Shaping a minibinder against a bacterial heavy metal-binding domain-containing protein

The surface this binder covers is mostly a stretch of beta strands, with exposed aromatic and methionine side chains bordered by polar and charged groups. It belongs to a bacterial heavy metal-binding domain-containing protein, and the 78-residue minibinder meets it with helices 3 and 4 and nearby loops. All structures and binding effects here are computed, not measured.

Target sequence: MSVIITTGDLKRNYEVIDTIFAMDSHKEGYYKSADPNLAFEGVKNQLKKKCEQLRGDAVISCQFEYRVAVSDSLIGKKQVMEIFSYGTVIRFLDR

Starting binder: DKEKIKKELLKLLSEDEKKLFEEAEKAVEEAKKKPGKLEKYQKVARKVMKLIRKVMKNPDSDKSFKIIKLIFKALGLQ

Computed backbone of the complex, before any changes:
């Protein structure tokens, strides 16, 4: 069963289980350019996995944030796209 | 061990970051006392992210990620 992820709420009865967080990073260079859609999908998959581990049905009130950071190497700095997300895991009471 | 992890974390935080950590810690405790209250879990998220955003003002990805992971462990977050 697919986990529902929404930035809003759901009009079903549910119990709240926990707040979860996900973070991922995506370095430039492997695919020529950092694609925010790929990093965003990676974070969404982490939220789904953590929701499943908690036996939740959905992650609601989700927020996604990103920034560009740097990681040092021996000869210079590489840019790193960092994505952070959080949301609330809920379980439907009418299962 | 959460207390050992918290001790390590506090050595890495600025005074402003320590204050934000304490606010996040309080929010987590409040949510645990009243399970099922969506507003309490949303407050946890807001307090934790406020702290994370402050830590992320340091553009060094390796250092900031290390600190953020310690924050999650010290607070018992997923």
């Amino acid at each position: 069963m697919s986990v529902i992820i929404t930035t809003g709420d759901l009009k079903r009865n549910y119990e709240v289980i926990d707040t979860i967080f996900a973070m991922d990073s995506h370095k430039e260079g492997y695919y020529k350019s950092a694609d925010p859609n790929l990093a965003f999908e990676g974070v969404k998959n982490q939220l789904k996995k953590k929701c499943e581990q908690l036996r939740g049905d959905a992650v609601i009130s989700c927020q996604f944030e990103y920034r560009v950071a740097v990681s040092d190497s021996l000869i210079g700095k590489k840019q790193v796209m960092e994505i952070f997300s959080y949301g609330t895991v809920i379980r439907f009471l009418d299962r | 061990d959460k207390e050992k992890i918290k001790k390590e974390l506090l050595k890495l935080l600025s005074e402003d970051e320590k204050k934000l950590f304490e606010e996040a810690e309080k929010a987590v405790e409040e949510a645990k006392k009243k399970p099922g209250k969506l507003e309490k879990y949303q407050k946890v998220a807001r307090k934790v992210m406020k702290l994370i955003r402050k830590v992320m003002k340091n553009p060094d990805s390796d250092k900031s990620f290390k600190i953020i992971k310690l924050i999650f462990k010290a607070l018992g977050l997923q």

Every swap is made in the binder. Each design is built on and compared with the current lead, the best design so far, which at first is the starting binder.

What happens when Tyr41 goes to Asp and Lys69 to Phe?

Prediction: The design is expected to be a weaker binder. On helix 3, Asp41 adds hydrogen bonds to target Thr19, but gives up packing on Ile17 and Thr19 and brings a negative charge near target Asp18, where repulsion is plausible. On helix 4, Phe69 only grazes target Met23, against which the lysine rested.

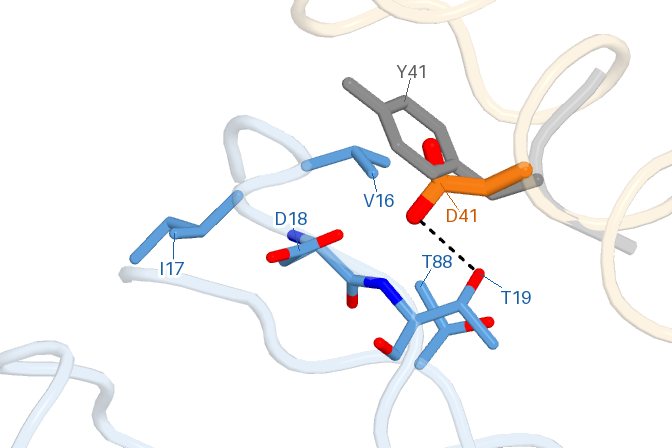
Tyr41 to Asp near target Val16, Asp18 and Thr19, with the old side chain gray, the new one orange and target residues blue. Dashes in these pictures mark polar contacts in a single prediction; the text counts only contacts that most of the models share.

How do Ala45 to Gly, Val48 to Leu and Ser64 to Lys fare together?

Prediction: The calculation disfavors them. On helix 3, Gly45 trades packing on target Tyr86 for a backbone hydrogen bond, and position 48 shifts from target Phe21 to Phe84. On helix 4, Lys64 replaces a hydrogen bond to target Arg67 with a salt bridge to Glu82. Binder Met49 also leaves Phe21, so uncovering that ring may outweigh the new charge pair.

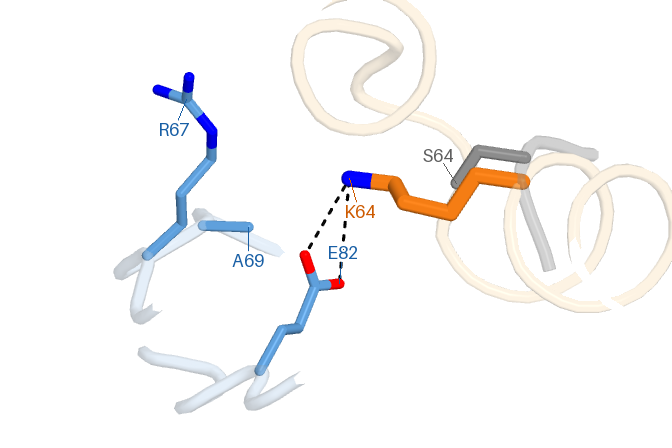
Ser64 to Lys beside target Arg67, Ala69 and Glu82.

What follows from Met49 to Asn with Phe72 to Gln?

Prediction: These swaps are predicted to diminish binding. Asn49 gains a hydrogen bond to target Tyr86 but loses Phe21, while Gln72 keeps target Phe21 but loses Met23. Polar amides probably cover this greasy patch less well than the side chains they replace.

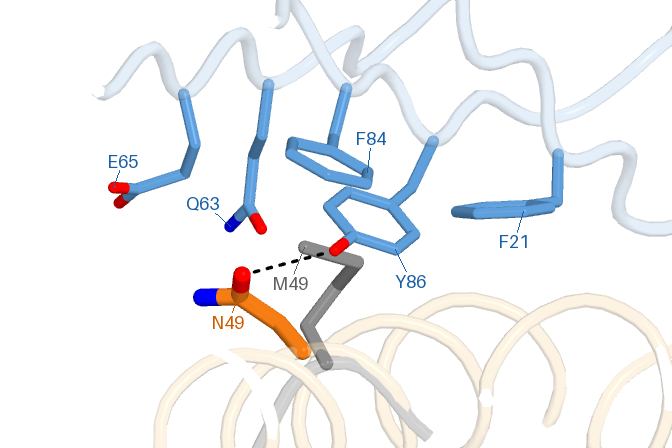
Met49 to Asn among target Phe21, Phe84 and Tyr86.

What do Met56 to Trp and Gln78 to Asn do?

Prediction: Computed binding is about unchanged, and the current lead stays. On helix 3, Trp56 keeps methionine's contacts with target Arg67 and Phe84 and adds Glu65, Tyr66 and Glu82. At the binder's tail, Asn78 exchanges packing on target Ile20 and Leu54 for a hydrogen bond to Asp18. Gains and losses may cancel.

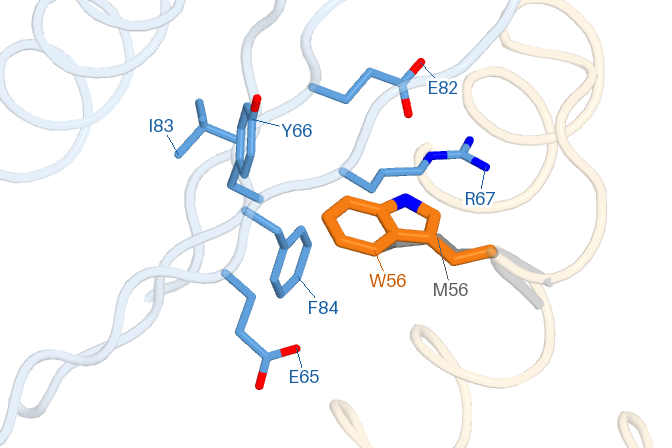
Met56 to Trp with target Glu65, Arg67, Glu82 and Phe84.

What about Ala45 to Gly, Met56 to Trp and Ile68 to Met?

Prediction: The trio is predicted to stabilize the complex, and all three swaps enter the current lead. Trp56 spreads its broad ring over target Glu65 to Arg67 and Glu82 to Phe84. Gly45 only brushes the target, perhaps letting helix 3 settle closer, since binder Val44 now reaches target Thr19. Met68 keeps target Met23 but releases Phe84. No single swap can be credited.

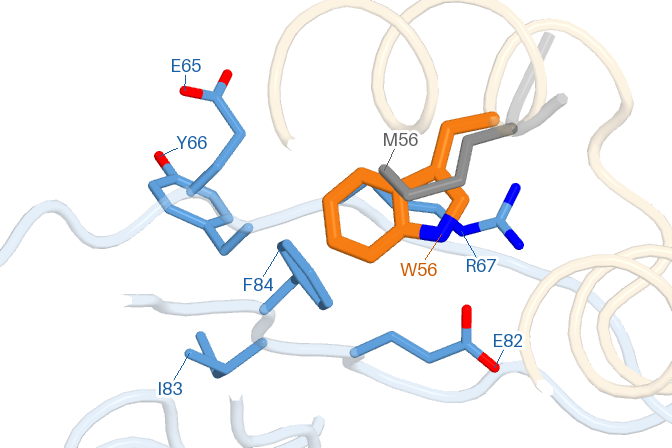
Met56 to Trp with target Tyr66, Arg67, Ile83 and Phe84.

How does the complex respond to Val44 to Ala and Ile52 to Phe?

Prediction: A much weaker binder is expected. Both positions lie on helix 3. Alanine loses valine's hold on target Thr19 and Phe21, while Phe52 finds only the target Phe84 that isoleucine already touched. Its bulk may disturb nearby binder Trp56, which loses target Glu82 and Ile83.

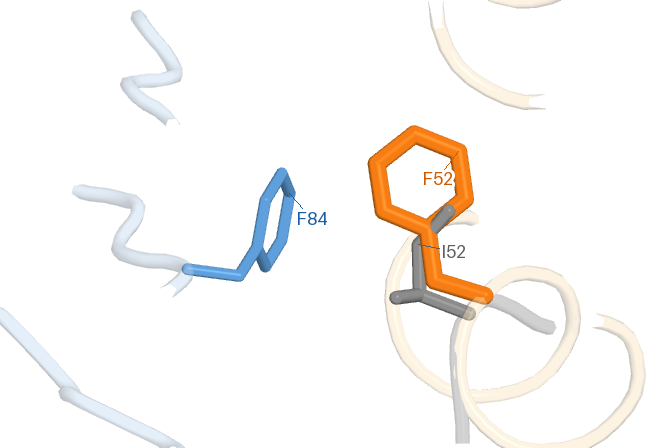
Ile52 to Phe next to target Phe84.

What comes of Leu38 to Ile with Gly45 to Phe?

Prediction: This design is strongly disfavored by the calculation. Ile38, on helix 3, retains target Val16 but loses Thr88. Phe45 lies against target Thr19, Phe21 and Tyr86, yet the hydrogen bonds from binder Tyr41 to target Thr19 and binder Gln42 to target Ser61 disappear. The ring may wedge the helix out of position.

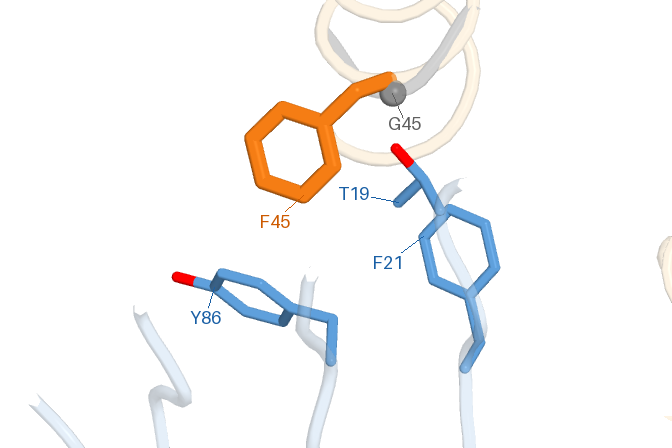
Gly45 to Phe near target Thr19, Phe21 and Tyr86, with the old binder laid onto the new pose.

What if Gly45 goes to Leu, Asp60 to Gly and Asp62 to Ser?

Prediction: The swaps are predicted to diminish binding sharply. Previously, Gly45 and the loop residue Asp60 made only glancing contact, and Asp62 hydrogen-bonded to target Ser71 and Asp72. The new binder cannot be placed reliably, so its contacts offer no explanation.

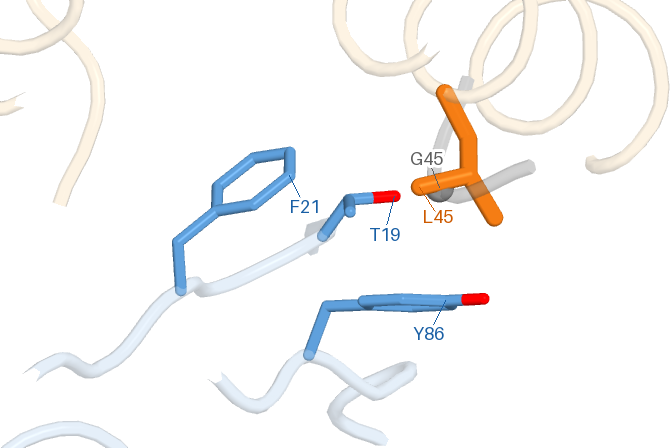
Gly45 to Leu with target Thr19, Phe21 and Tyr86.

How do Val48 to Leu and Ser64 to Thr compare with the current lead?

Prediction: They are predicted to destabilize the complex. Thr64 preserves serine's hydrogen bond to target Arg67, whereas Leu48 again moves from target Phe21 to Phe84. The repeat suggests that compact valine fits better over Phe21, though leucine never appears alone.

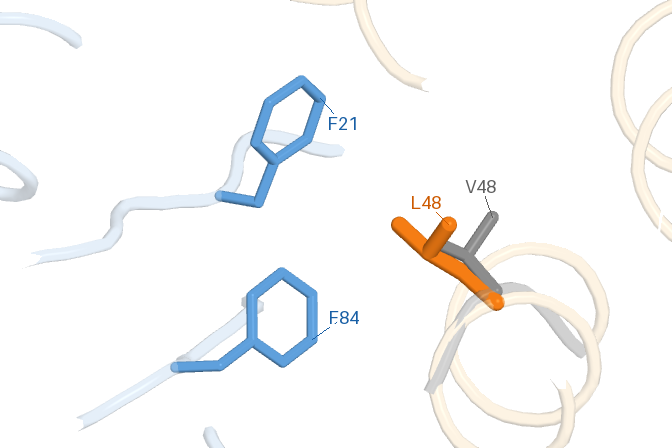
Val48 to Leu beside target Phe21 and Phe84.

What is the effect of Gly36 to Lys, Gly45 to Phe and Trp56 to Met?

Prediction: The result is expected to be a far weaker binder. In its loop, Lys36 gains packing on target Val16 and a hydrogen bond to the Ile17 backbone. But Met56 covers less than tryptophan did, and with Phe45 against target Thr19 and Tyr86, binder Tyr41 again loses its backbone bond to Thr19. Crowding and lost coverage may both contribute.

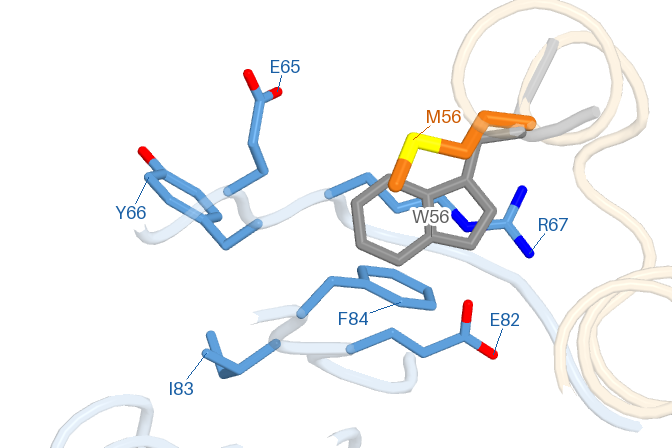
Trp56 to Met among target Glu65, Arg67, Glu82 and Phe84.

Where do Val48 to Phe, Asp62 to His and Phe72 to Trp lead?

Prediction: The calculation heavily disfavors this set. Both larger side chains keep target Phe21, with Phe48 adding Phe84 and Trp72 trading Phe84 for Ala22. On helix 4, His62 loses aspartate's hydrogen bonds to target Ser71 and Asp72. Extra aromatic bulk seems not to replace that polar anchor, and may itself fit poorly.

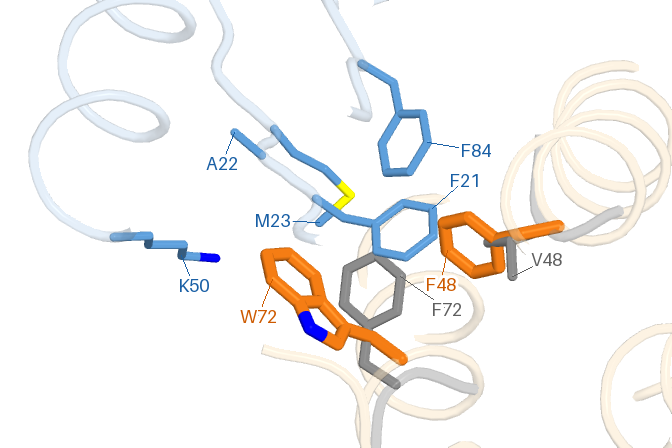
Phe72 to Trp and Val48 to Phe around target Phe21, Met23 and Phe84.

What happens with Trp56 to Met and Gln78 to Asp?

Prediction: The pair is predicted to diminish binding. Met56 gives up target Tyr66, Glu82 and Ile83. Asp78 loses glutamine's hydrogen bonds to target Asp18 and the Phe21 backbone, along with its packing on Leu54. Repulsion from Asp18 could be pushing the tail away.

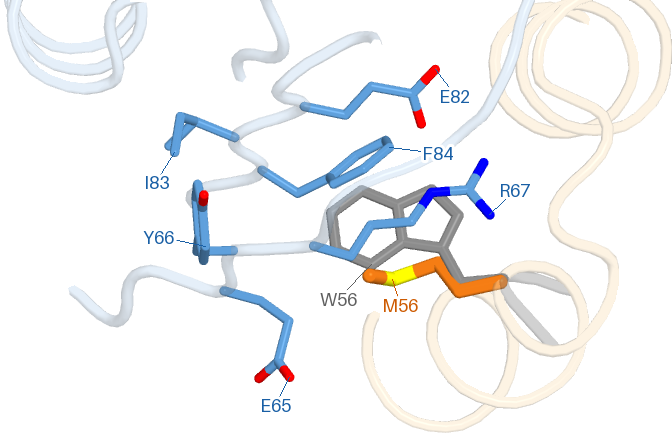
Trp56 to Met near target Tyr66, Arg67, Glu82 and Ile83.

How does a design with Arg46 to Asn and Pro59 to Gly fare?

Prediction: These swaps are predicted to destabilize the complex greatly. Asn46, on helix 3, hydrogen-bonds to target Tyr86, which arginine hardly reached. Gly59 bonds to target Arg67 instead of pairing backbones with Val70, and binder Asn58 loses its own bond to Arg67. Proline's rigidity may hold this loop in register.

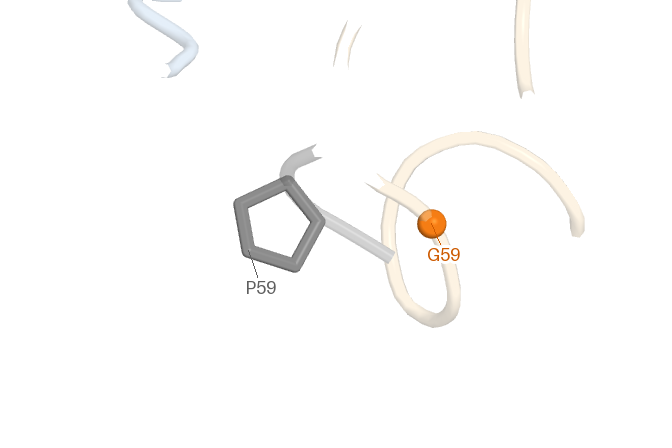
Pro59 to Gly, with the old binder laid onto the new pose.

What do Gly45 to Tyr, Arg53 to Lys and Gln78 to Arg bring?

Prediction: The design is expected to be a much weaker binder. Lys53 keeps the salt bridge from helix 3 to target Glu65, and Arg78 forms one with target Asp18. Tyr45 rests on target Tyr86, however, while binder Tyr41 and Gln42 lose their hydrogen bonds to target Thr19 and Ser61. Bulk at position 45 is again a likely culprit.

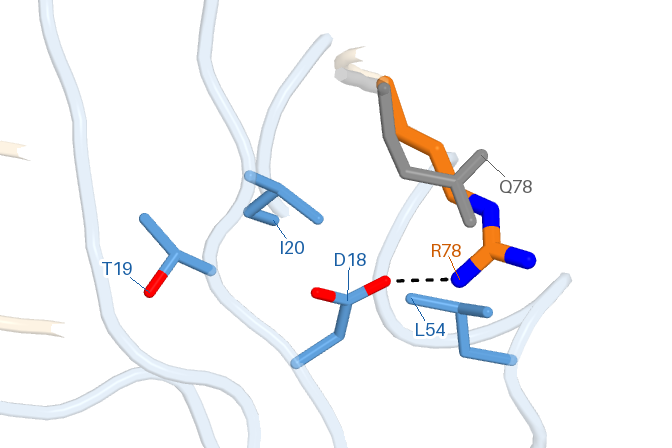
Gln78 to Arg beside target Asp18, Ile20 and Leu54.

What about Tyr41 to Lys together with Gly45 to Tyr?

Prediction: The combination is strongly disfavored by the calculation. It removes a ring that lay on target Val16 and Asp18 and adds one where glycine skimmed the surface. No dependable bound arrangement emerges, so the cause cannot be read from contacts.

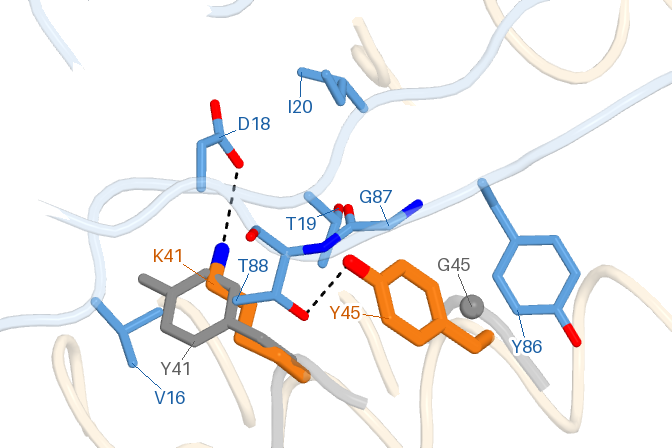
Tyr41 to Lys and Gly45 to Tyr near target Val16, Asp18, Thr19 and Tyr86.

What results from Lys37 to Asn and Gln78 to Asn?

Prediction: They are predicted to boost binding, and both join the current lead. Loop position 37 has no lasting target contact before or after. The shorter Asn78 keeps the hydrogen bonds to target Asp18 and the Phe21 backbone but leaves Leu54. A neutral amide appears to suit this spot, although the contacts do not explain the gain.

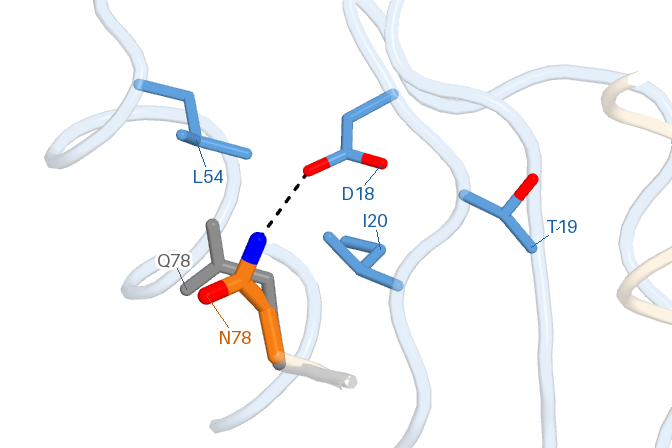
Gln78 to Asn beside target Asp18, Ile20 and Leu54.

How do Arg53 to Ala and Asp62 to Trp affect the complex?

Prediction: They are predicted to destabilize it severely. Ala53 cannot make the salt bridge to target Glu65, and Trp62 loses the hydrogen bond to target Ser71. Neither finds a steady new partner, suggesting that at least one of these polar links matters.

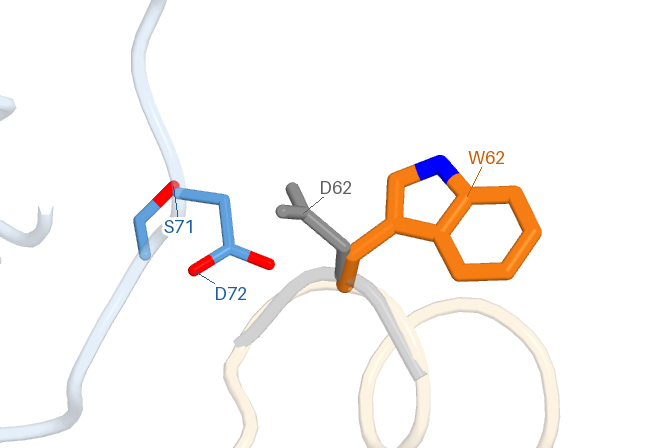
Asp62 to Trp near target Ser71 and Asp72.

What if Leu38 goes to Phe and Gly45 to Ala?

Prediction: A far weaker binder is expected. Phe38 touches target Val16 and Thr88 as leucine did, and Ala45 presses on target Phe21 and Tyr86. Binder Gln42 switches its hydrogen bond from target Ser61 to Thr88, hinting that added bulk at either position shifts helix 3.

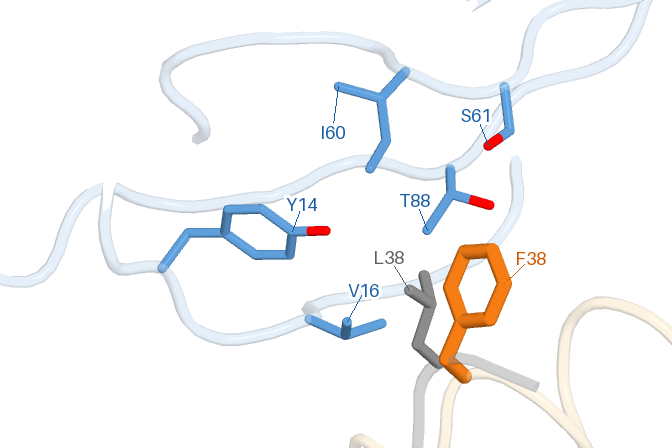
Leu38 to Phe among target Val16, Ile60, Ser61 and Thr88.

What follows from Phe72 to Leu and Leu77 to Ala?

Prediction: This design is favored by the calculation and becomes the current lead. Leu72 still covers target Phe21 and Phe84, and Ala77 in the tail still meets Phe21. Binder Val48 gains target Phe84, and binder Ser64 gains a hydrogen bond to target Glu82. Smaller nonpolar side chains may let their neighbors seat better.

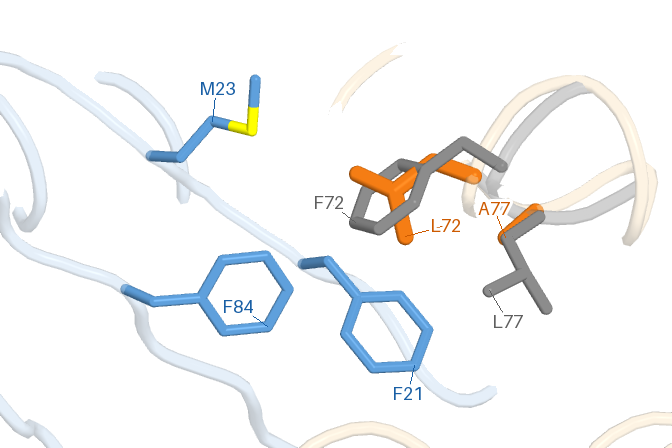
Phe72 to Leu and Leu77 to Ala with target Phe21, Met23 and Phe84.

That design is the best overall and is expected to be a far stronger binder than the start. It carries Lys37 to Asn, Ala45 to Gly, Met56 to Trp, Ile68 to Met, Phe72 to Leu, Leu77 to Ala and Gln78 to Asn.

Final binder: DKEKIKKELLKLLSEDEKKLFEEAEKAVEEAKKKPGNLEKYQKVGRKVMKLIRKVWKNPDSDKSFKIMKLILKALGAN

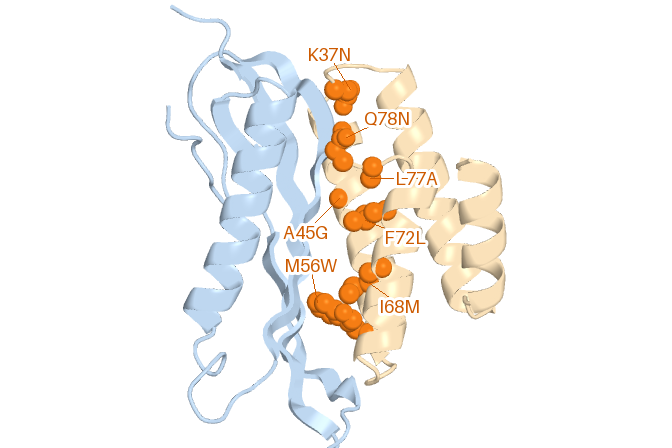
The whole final complex, with the target pale blue, the binder pale orange and side chains that differ from the start as orange spheres.

Against this target, the predictions favor moderately sized nonpolar side chains over Phe21, Met23, Phe84 and Tyr86, supplied by binder Val44, Val48, Met49, Ile52, Met68 and Leu72. Large rings have their places: binder Trp56 spans the target strands carrying Arg67 and Phe84, binder Tyr41 covers target Val16 and Asp18, and binder Phe65 lies over target Met23. Glycine appears to suit binder position 45, where helix 3 passes close to the surface.

Around that core, the favored designs keep polar links from binder Gln42 to target Ser61, Arg53 to target Glu65 and Asp62 to target Ser71. They also pair the backbone of binder Pro59 with target Val70 and end in a neutral amide beside target Asp18. The predictions argue against bulk at binder positions 45 and 48, polar side chains over the aromatic patch, negative charge near target Asp18 and a looser loop at position 59. Because the swaps always come in groups, each of these preferences remains an inference.